The target is a DUF5329 domain-containing protein from Chitinivorax, and the sequence used here may be just one domain of it. The site centres on a helical stretch running from R108 to H119, together with a second helical patch around S42, the strand residue L96 and neighbouring loops.

Target sequence: MMNKPIMWVALAAAGLIGSAQAALDPDSAHEVEDLLKRMGQSGCTFVHNGDAHTAKEAVAHLRLKLEKAGHRLRTTEDFIDQLASKSNLTGRPYLLRCVGLPEMQSARWLRAELKWMRHRSAAE

The binder is a nanobody, numbered sequentially along the chain, and it starts as: DVQLVESGGGLVQPGGSLRLSCAASGRTVSDYAMGWFRQAPGKAREFVVAISRSDIAYDAVSLEGRFTISRDNAKNTVYLQINSLRPEDTAVYYCASNVLPSPGLIYLEDVYAYWGQGTLVTVSS

Predicted starting complex, target first:
Amino acid sequence: MMNKPIMWVALAAAGLIGSAQAALDPDSAHEVEDLLKRMGQSGCTFVHNGDAHTAKEAVAHLRLKLEKAGHRLRTTEDFIDQLASKSNLTGRPYLLRCVGLPEMQSARWLRAELKWMRHRSAAE
Amino acid sequence: DVQLVESGGGLVQPGGSLRLSCAASGRTVSDYAMGWFRQAPGKAREFVVAISRSDIAYDAVSLEGRFTISRDNAKNTVYLQINSLRPEDTAVYYCASNVLPSPGLIYLEDVYAYWGQGTLVTVSS
Repeated sequence: MMNKPIMWVALAAAGLIGSAQAALDPDSAHEVEDLLKRMGQSGCTFVHNGDAHTAKEAVAHLRLKLEKAGHRLRTTEDFIDQLASKSNLTGRPYLLRCVGLPEMQSARWLRAELKWMRHRSAAE
Repeated sequence: DVQLVESGGGLVQPGGSLRLSCAASGRTVSDYAMGWFRQAPGKAREFVVAISRSDIAYDAVSLEGRFTISRDNAKNTVYLQINSLRPEDTAVYYCASNVLPSPGLIYLEDVYAYWGQGTLVTVSS
């Protein structure tokens, strides 16, 4: 008698995948995913170690860093400060270039987006 | 090319209200994110409130909802309604604008390309 629900097996698999990401707390995991989506949709250029990347390439890079080191993070701020702010190898800050705007550190932009996301959620 | 002109500043009593205007020329205000900033004597300029191109307004939480932005596209003008005025609201108020590619940028002073000359609000004790 096999009464294991298909939904239980799917939840267990999702739970294991979510556990790899959920070293971040659940709210922070959602915020990080939303930040990466907004980054990919920004249409801006990201500069890593002096090399320009498309927004989609920069997101792919950060997803790889998150896969490797995300288990050490708890909060969205940890993600920004530890993975998305600078090169771990060179210490050079990641930069953002958008048409018509001054160049800025990517971390500054990410913190501004996070502030907006949290303000919007509170206003609901 | 955009020019912004603030008006409506003046001397007001604590607890009073004031409406500032920002008249735009050169381009329509509906194409831009529009923001209000203020600079108190001896302090850095700070964010007050902004409105996105999609008419969603965002204010500084520390101002406790006393500051309301609105846009009148027919007059090509943005307004700042200031209620429950306090002496610490004494400042030069600046209107600013730019085309912003993401919504969080509205908080950042240095992304605004176009600025007015400012209008002084003095709240007497």

All structures and binding outcomes here are predictions, with no measured affinities behind them. Each mutant is compared with the parent sequence, meaning the best design up to that point.

The first mutant is P101R/Y107T/L108W/D110N, all in CDR3. In the parent, P101 rests on target C98 and L101, Y107 on target K115, W116 and H119, and L108 on target M104, R108 and A112, while D110 forms a salt bridge with target R108. Predicted affinity is far lower. No reliable pose emerges, and the blame cannot be pinned on any one edit.

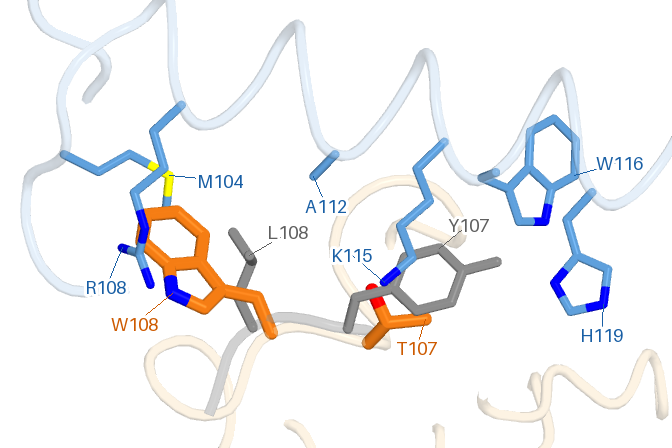
L108W and Y107T overlaid on the parent pose near target M104, R108, K115 and W116, with old side chains gray, new ones orange and target residues blue. Dashes in these pictures mark polar contacts in a single prediction; the description keeps to bonds found in a majority of the models.

S102F replaces a CDR3 serine that hydrogen-bonds to target W109 and E113. The mutant ranks about the same. The ring lies against target S42, C44, L96, W109 and E113, so new packing may roughly repay the lost hydrogen bonds. The serine stays.

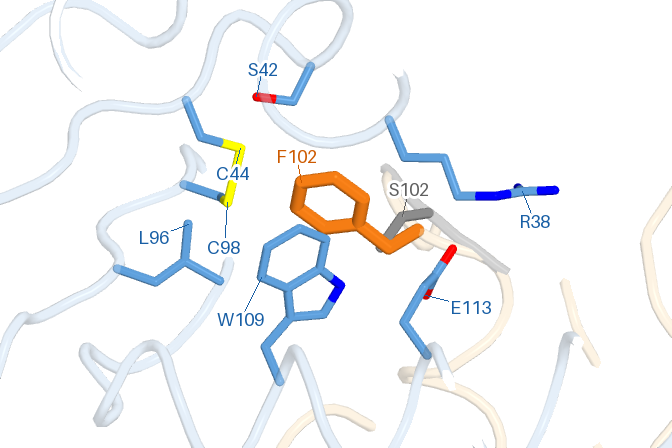
S102F among target S42, C44, L96, W109 and E113.

G104W adds a side chain where the CDR3 backbone hydrogen-bonds to target E113. Computed binding goes down sharply, and the binder cannot be placed with confidence. The loop probably runs too close to the helix here to fit an indole.

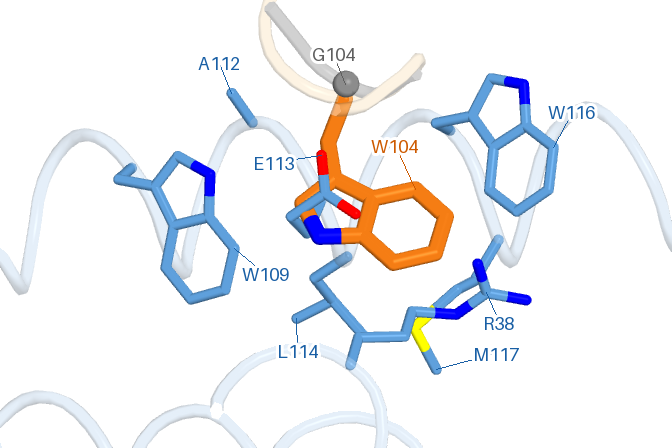
G104W overlaid on the parent pose near target W109, E113 and W116.

Y107D removes the ring that lies on target K115 and W116 and hydrogen-bonds to H119. The result is a large predicted loss, with no dependable pose. Aspartate might seem a good partner for the lysine, but broad ring packing likely matters more than charge.

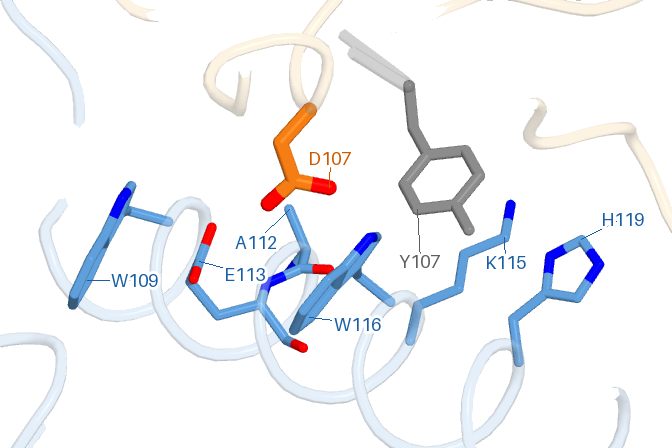
Y107D overlaid on the parent pose near target K115, W116 and H119.

Next is L100N/P101Q/P103V/D110E. Binder L100 grazes target L101, the two prolines meet target C98, L101 and W116, and D110 pairs with target R108. This ranks far worse and yields no trustworthy complex. Losing both prolines may loosen CDR3, though the edits are not tested separately.

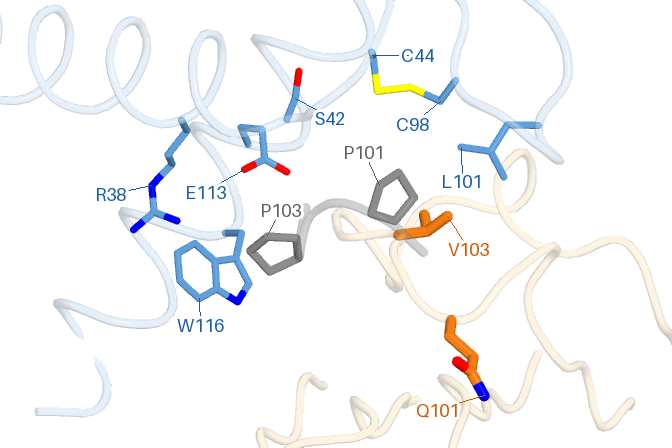
P103V and P101Q overlaid on the parent pose near target C98, L101 and W116.

G104L/Y107E/L108S/D110W changes the glycine at target E113, the ring on target W116, the leucine on target M104 and the partner of target R108. Predicted affinity is much lower, and the pose is unresolved. Crowding at 104 or an acid at 107 could be enough, judging by the single edits.

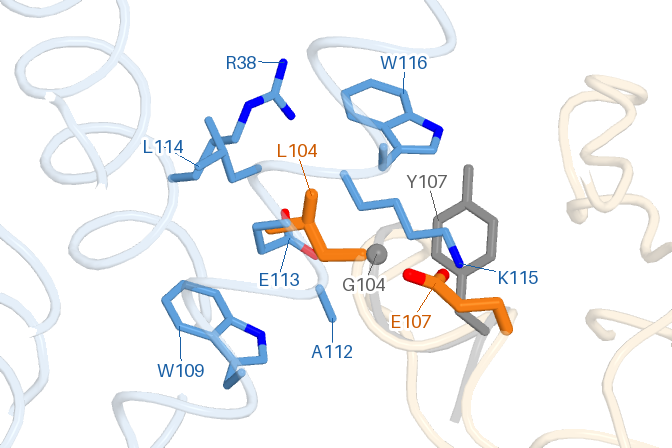
G104L and Y107E overlaid on the parent pose near target E113, K115 and W116.

L100I/P101D/L105Y/Y107R alters the pair beside target L101, the leucine against target M104 and W109, and the tyrosine over target K115 and W116. Computed binding falls steeply, leaving no firm pose to inspect. Putting charges on largely nonpolar contacts is one plausible cause.

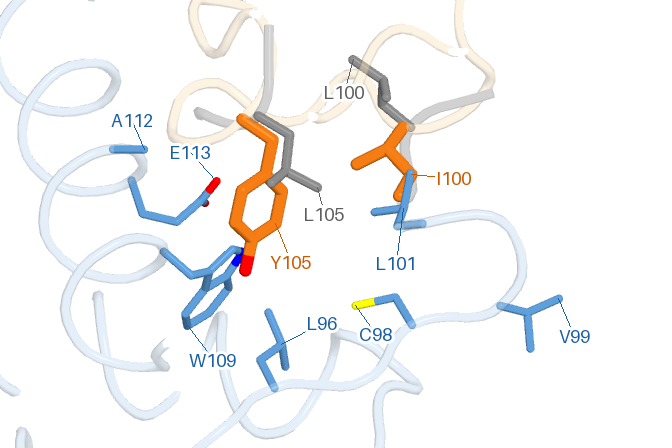
L105Y and L100I overlaid on the parent pose near target L96, L101 and W109.

Y58R/D59S/Y107M/D110S involves both CDR2 and CDR3. Y58 hydrogen-bonds to target W116 and touches H119, D59 brushes that histidine, Y107 covers both target residues, and D110 pairs with target R108. It ranks far worse, without a credible pose. Giving up both rings and a salt bridge together may simply remove too much.

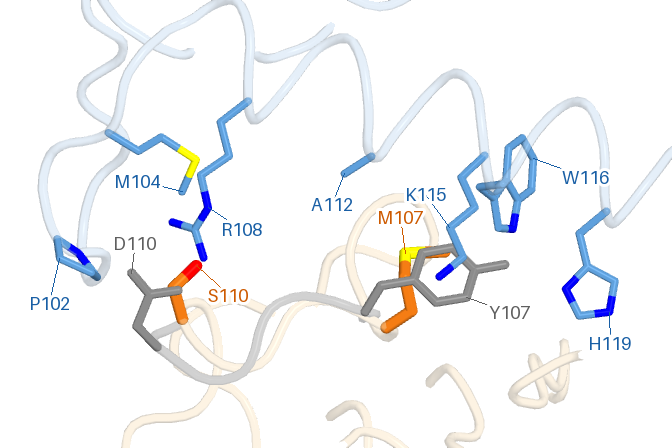
Y107M and D110S overlaid on the parent pose near target R108, K115, W116 and H119.

S52F changes a CDR2 serine that has no lasting contact with the target. It is a predicted gain and becomes the parent sequence. The phenylalanine has no lasting contact either. Binder P101 now reaches target C44, while Y58 and Y107 lose their hydrogen bonds to the target. These contacts do not explain the gain, which may come indirectly through loop shape.

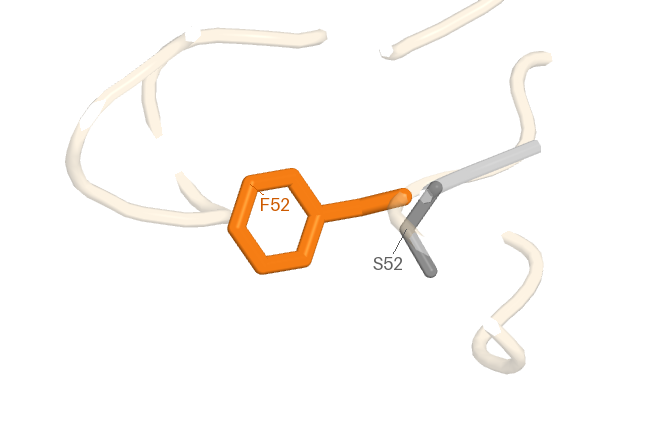
S52F, with no target residue close enough to be drawn.

D55E lengthens a CDR2 acid that sits against target W116 and R120 and forms a salt bridge with the arginine. Computed binding is essentially unchanged. Glutamate keeps the bridge and the W116 contact, and binder Y107 regains its hydrogen bond to target H119. Either acid seems to serve, and the parent is kept.

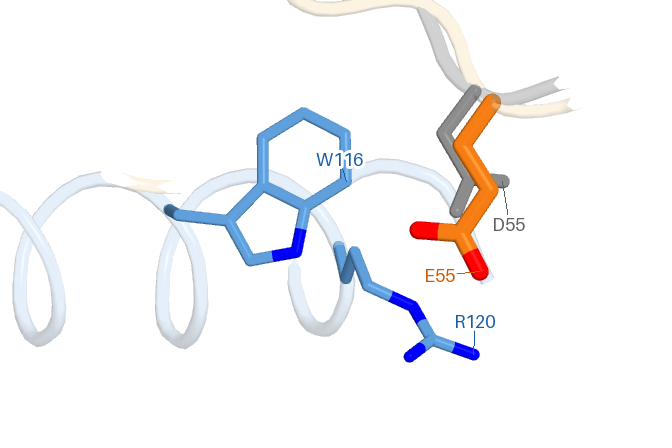
D55E beside target W116 and R120.

In I56T/Y58N/S102A/L108Y, the old I56 and Y58 only skim target H119, S102 hydrogen-bonds to target W109 and E113, and L108 covers target M104, R108 and A112. Predicted affinity is lower. Binder T56 and N58 make no stable contact, and A102 touches only target W109. Binder Y108 hydrogen-bonds to the backbone of target R108 but leaves M104. New contacts elsewhere, including a salt bridge from binder D59 to target R120, apparently fail to cover those losses.

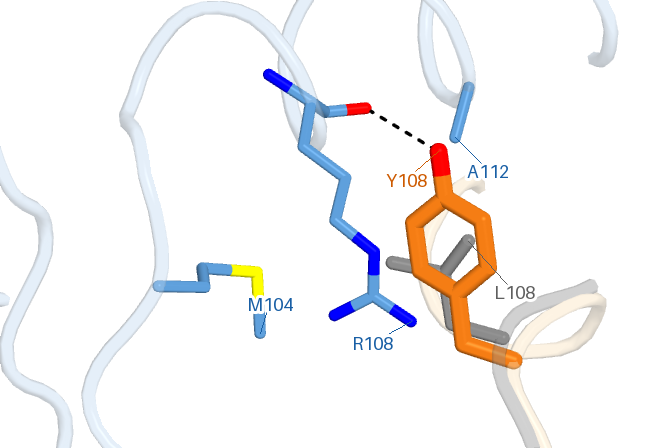
L108Y near target M104, R108 and A112.

D55N/P101V/L105V/L108I neutralises the partner of target R120, replaces the proline on target C44, C98 and L101, and swaps both leucines around target M104. The mutant ranks far worse, and its placement is uncertain. The edits look conservative, but the lost charge or the different shape of beta-branched side chains could each spoil the fit.

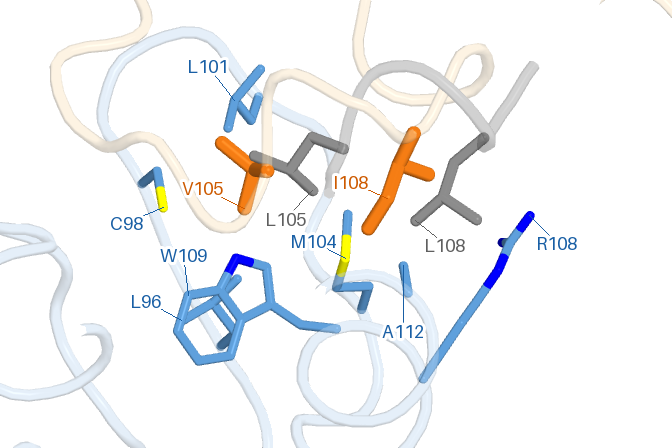
L108I and L105V near target M104, R108, W109 and A112.

G104M puts a flexible side chain on the glycine whose backbone bonds to target E113. A large predicted loss follows, again with no reliable pose. Tryptophan and methionine each fare badly alone, as does leucine in combination, suggesting that the position lacks room or needs glycine's backbone freedom.

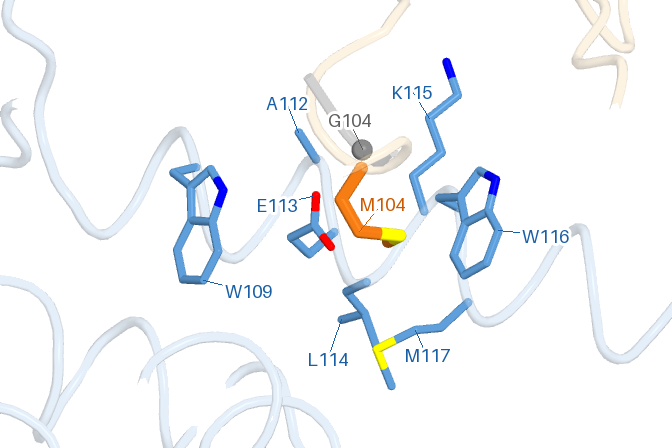
G104M overlaid on the parent pose near target W109, E113 and W116.

D55E/Y58P/S102F/I106A changes the acid paired with target R120, the tyrosine skimming target H119, the serine bonded to target W109 and E113, and an isoleucine that only grazes target W116. Computed binding goes up, and this is the new parent sequence. Binder E55 keeps the salt bridge and adds a hydrogen bond to target W116, F102 lies on target S42, C44, L96 and W109, and P58 still just brushes target H119. Binder A106, A50 and F52 all settle against target W116, and binder I51 reaches target A123. Smaller residues at 58 and 106 may let the loops close around the tryptophan. D55E and S102F were each neutral alone, so no single edit can take the credit.

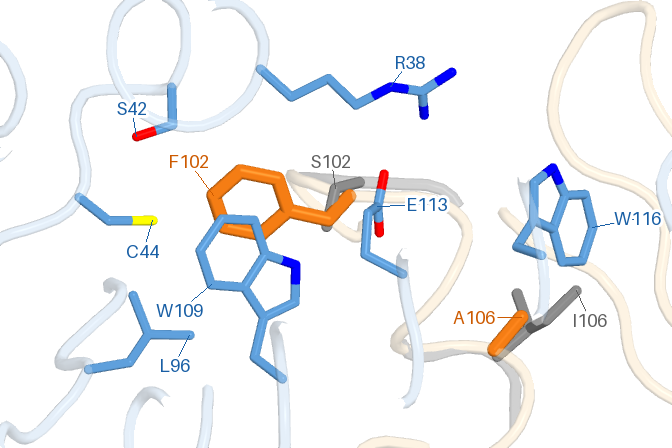
S102F and I106A near target S42, C44, L96, W109 and W116.

L108F enlarges the leucine on target M104, R108 and A112. Predicted affinity holds about level. The ring meets the same residues, binder F102 picks up target E113, and binder A106 loses target W116. The extra bulk seems tolerated without adding anything, so leucine stays.

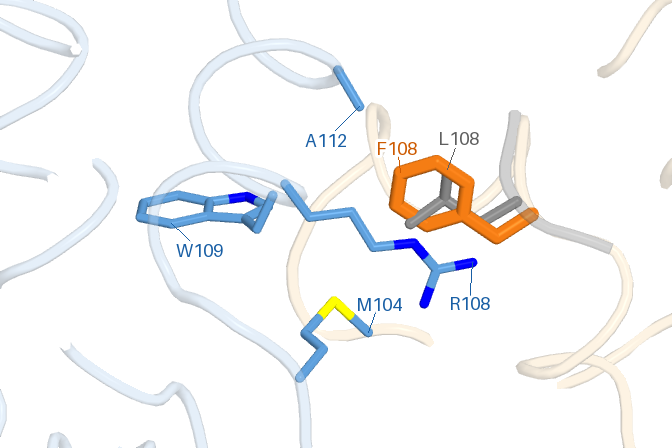
L108F near target M104, R108 and A112.

The best design overall is S52F/D55E/Y58P/S102F/I106A, which has a confidently modelled interface and far higher predicted affinity than the start: DVQLVESGGGLVQPGGSLRLSCAASGRTVSDYAMGWFRQAPGKAREFVVAIFRSEIAPDAVSLEGRFTISRDNAKNTVYLQINSLRPEDTAVYYCASNVLPFPGLAYLEDVYAYWGQGTLVTVSS

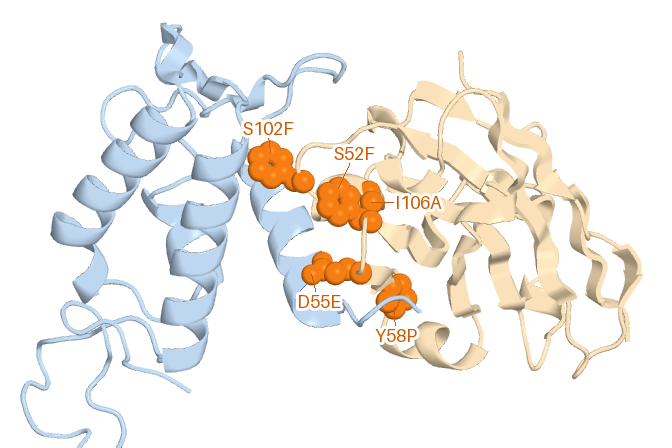
The whole final complex, with the target pale blue, the binder pale orange and the side chains that differ from the start as orange spheres.

The predictions favor a binder that surrounds target W116, here with A50, F52, E55 and A57 from CDR2 and P103, A106 and Y107 from CDR3. The binder's best-supported needs are glycine at 104, holding the backbone against target E113, and tyrosine at 107, lying across target K115 and W116.

Nonpolar side chains cover the adjoining surface: binder P101 and F102 around target C44, L96 and C98, and binder L105 and L108 around target M104. Serine also serves at binder position 102, as does phenylalanine at 108. At the edges, acids at binder positions 55 and 110 pair with target R120 and R108, and the CDR2 backbone hydrogen-bonds to target S121 and A123.

The modelled results argue against bulk at binder position 104 and an acid at 107. Replacing the CDR3 prolines, L105 or D110 also looks risky, although that evidence comes only from mutants carrying several edits.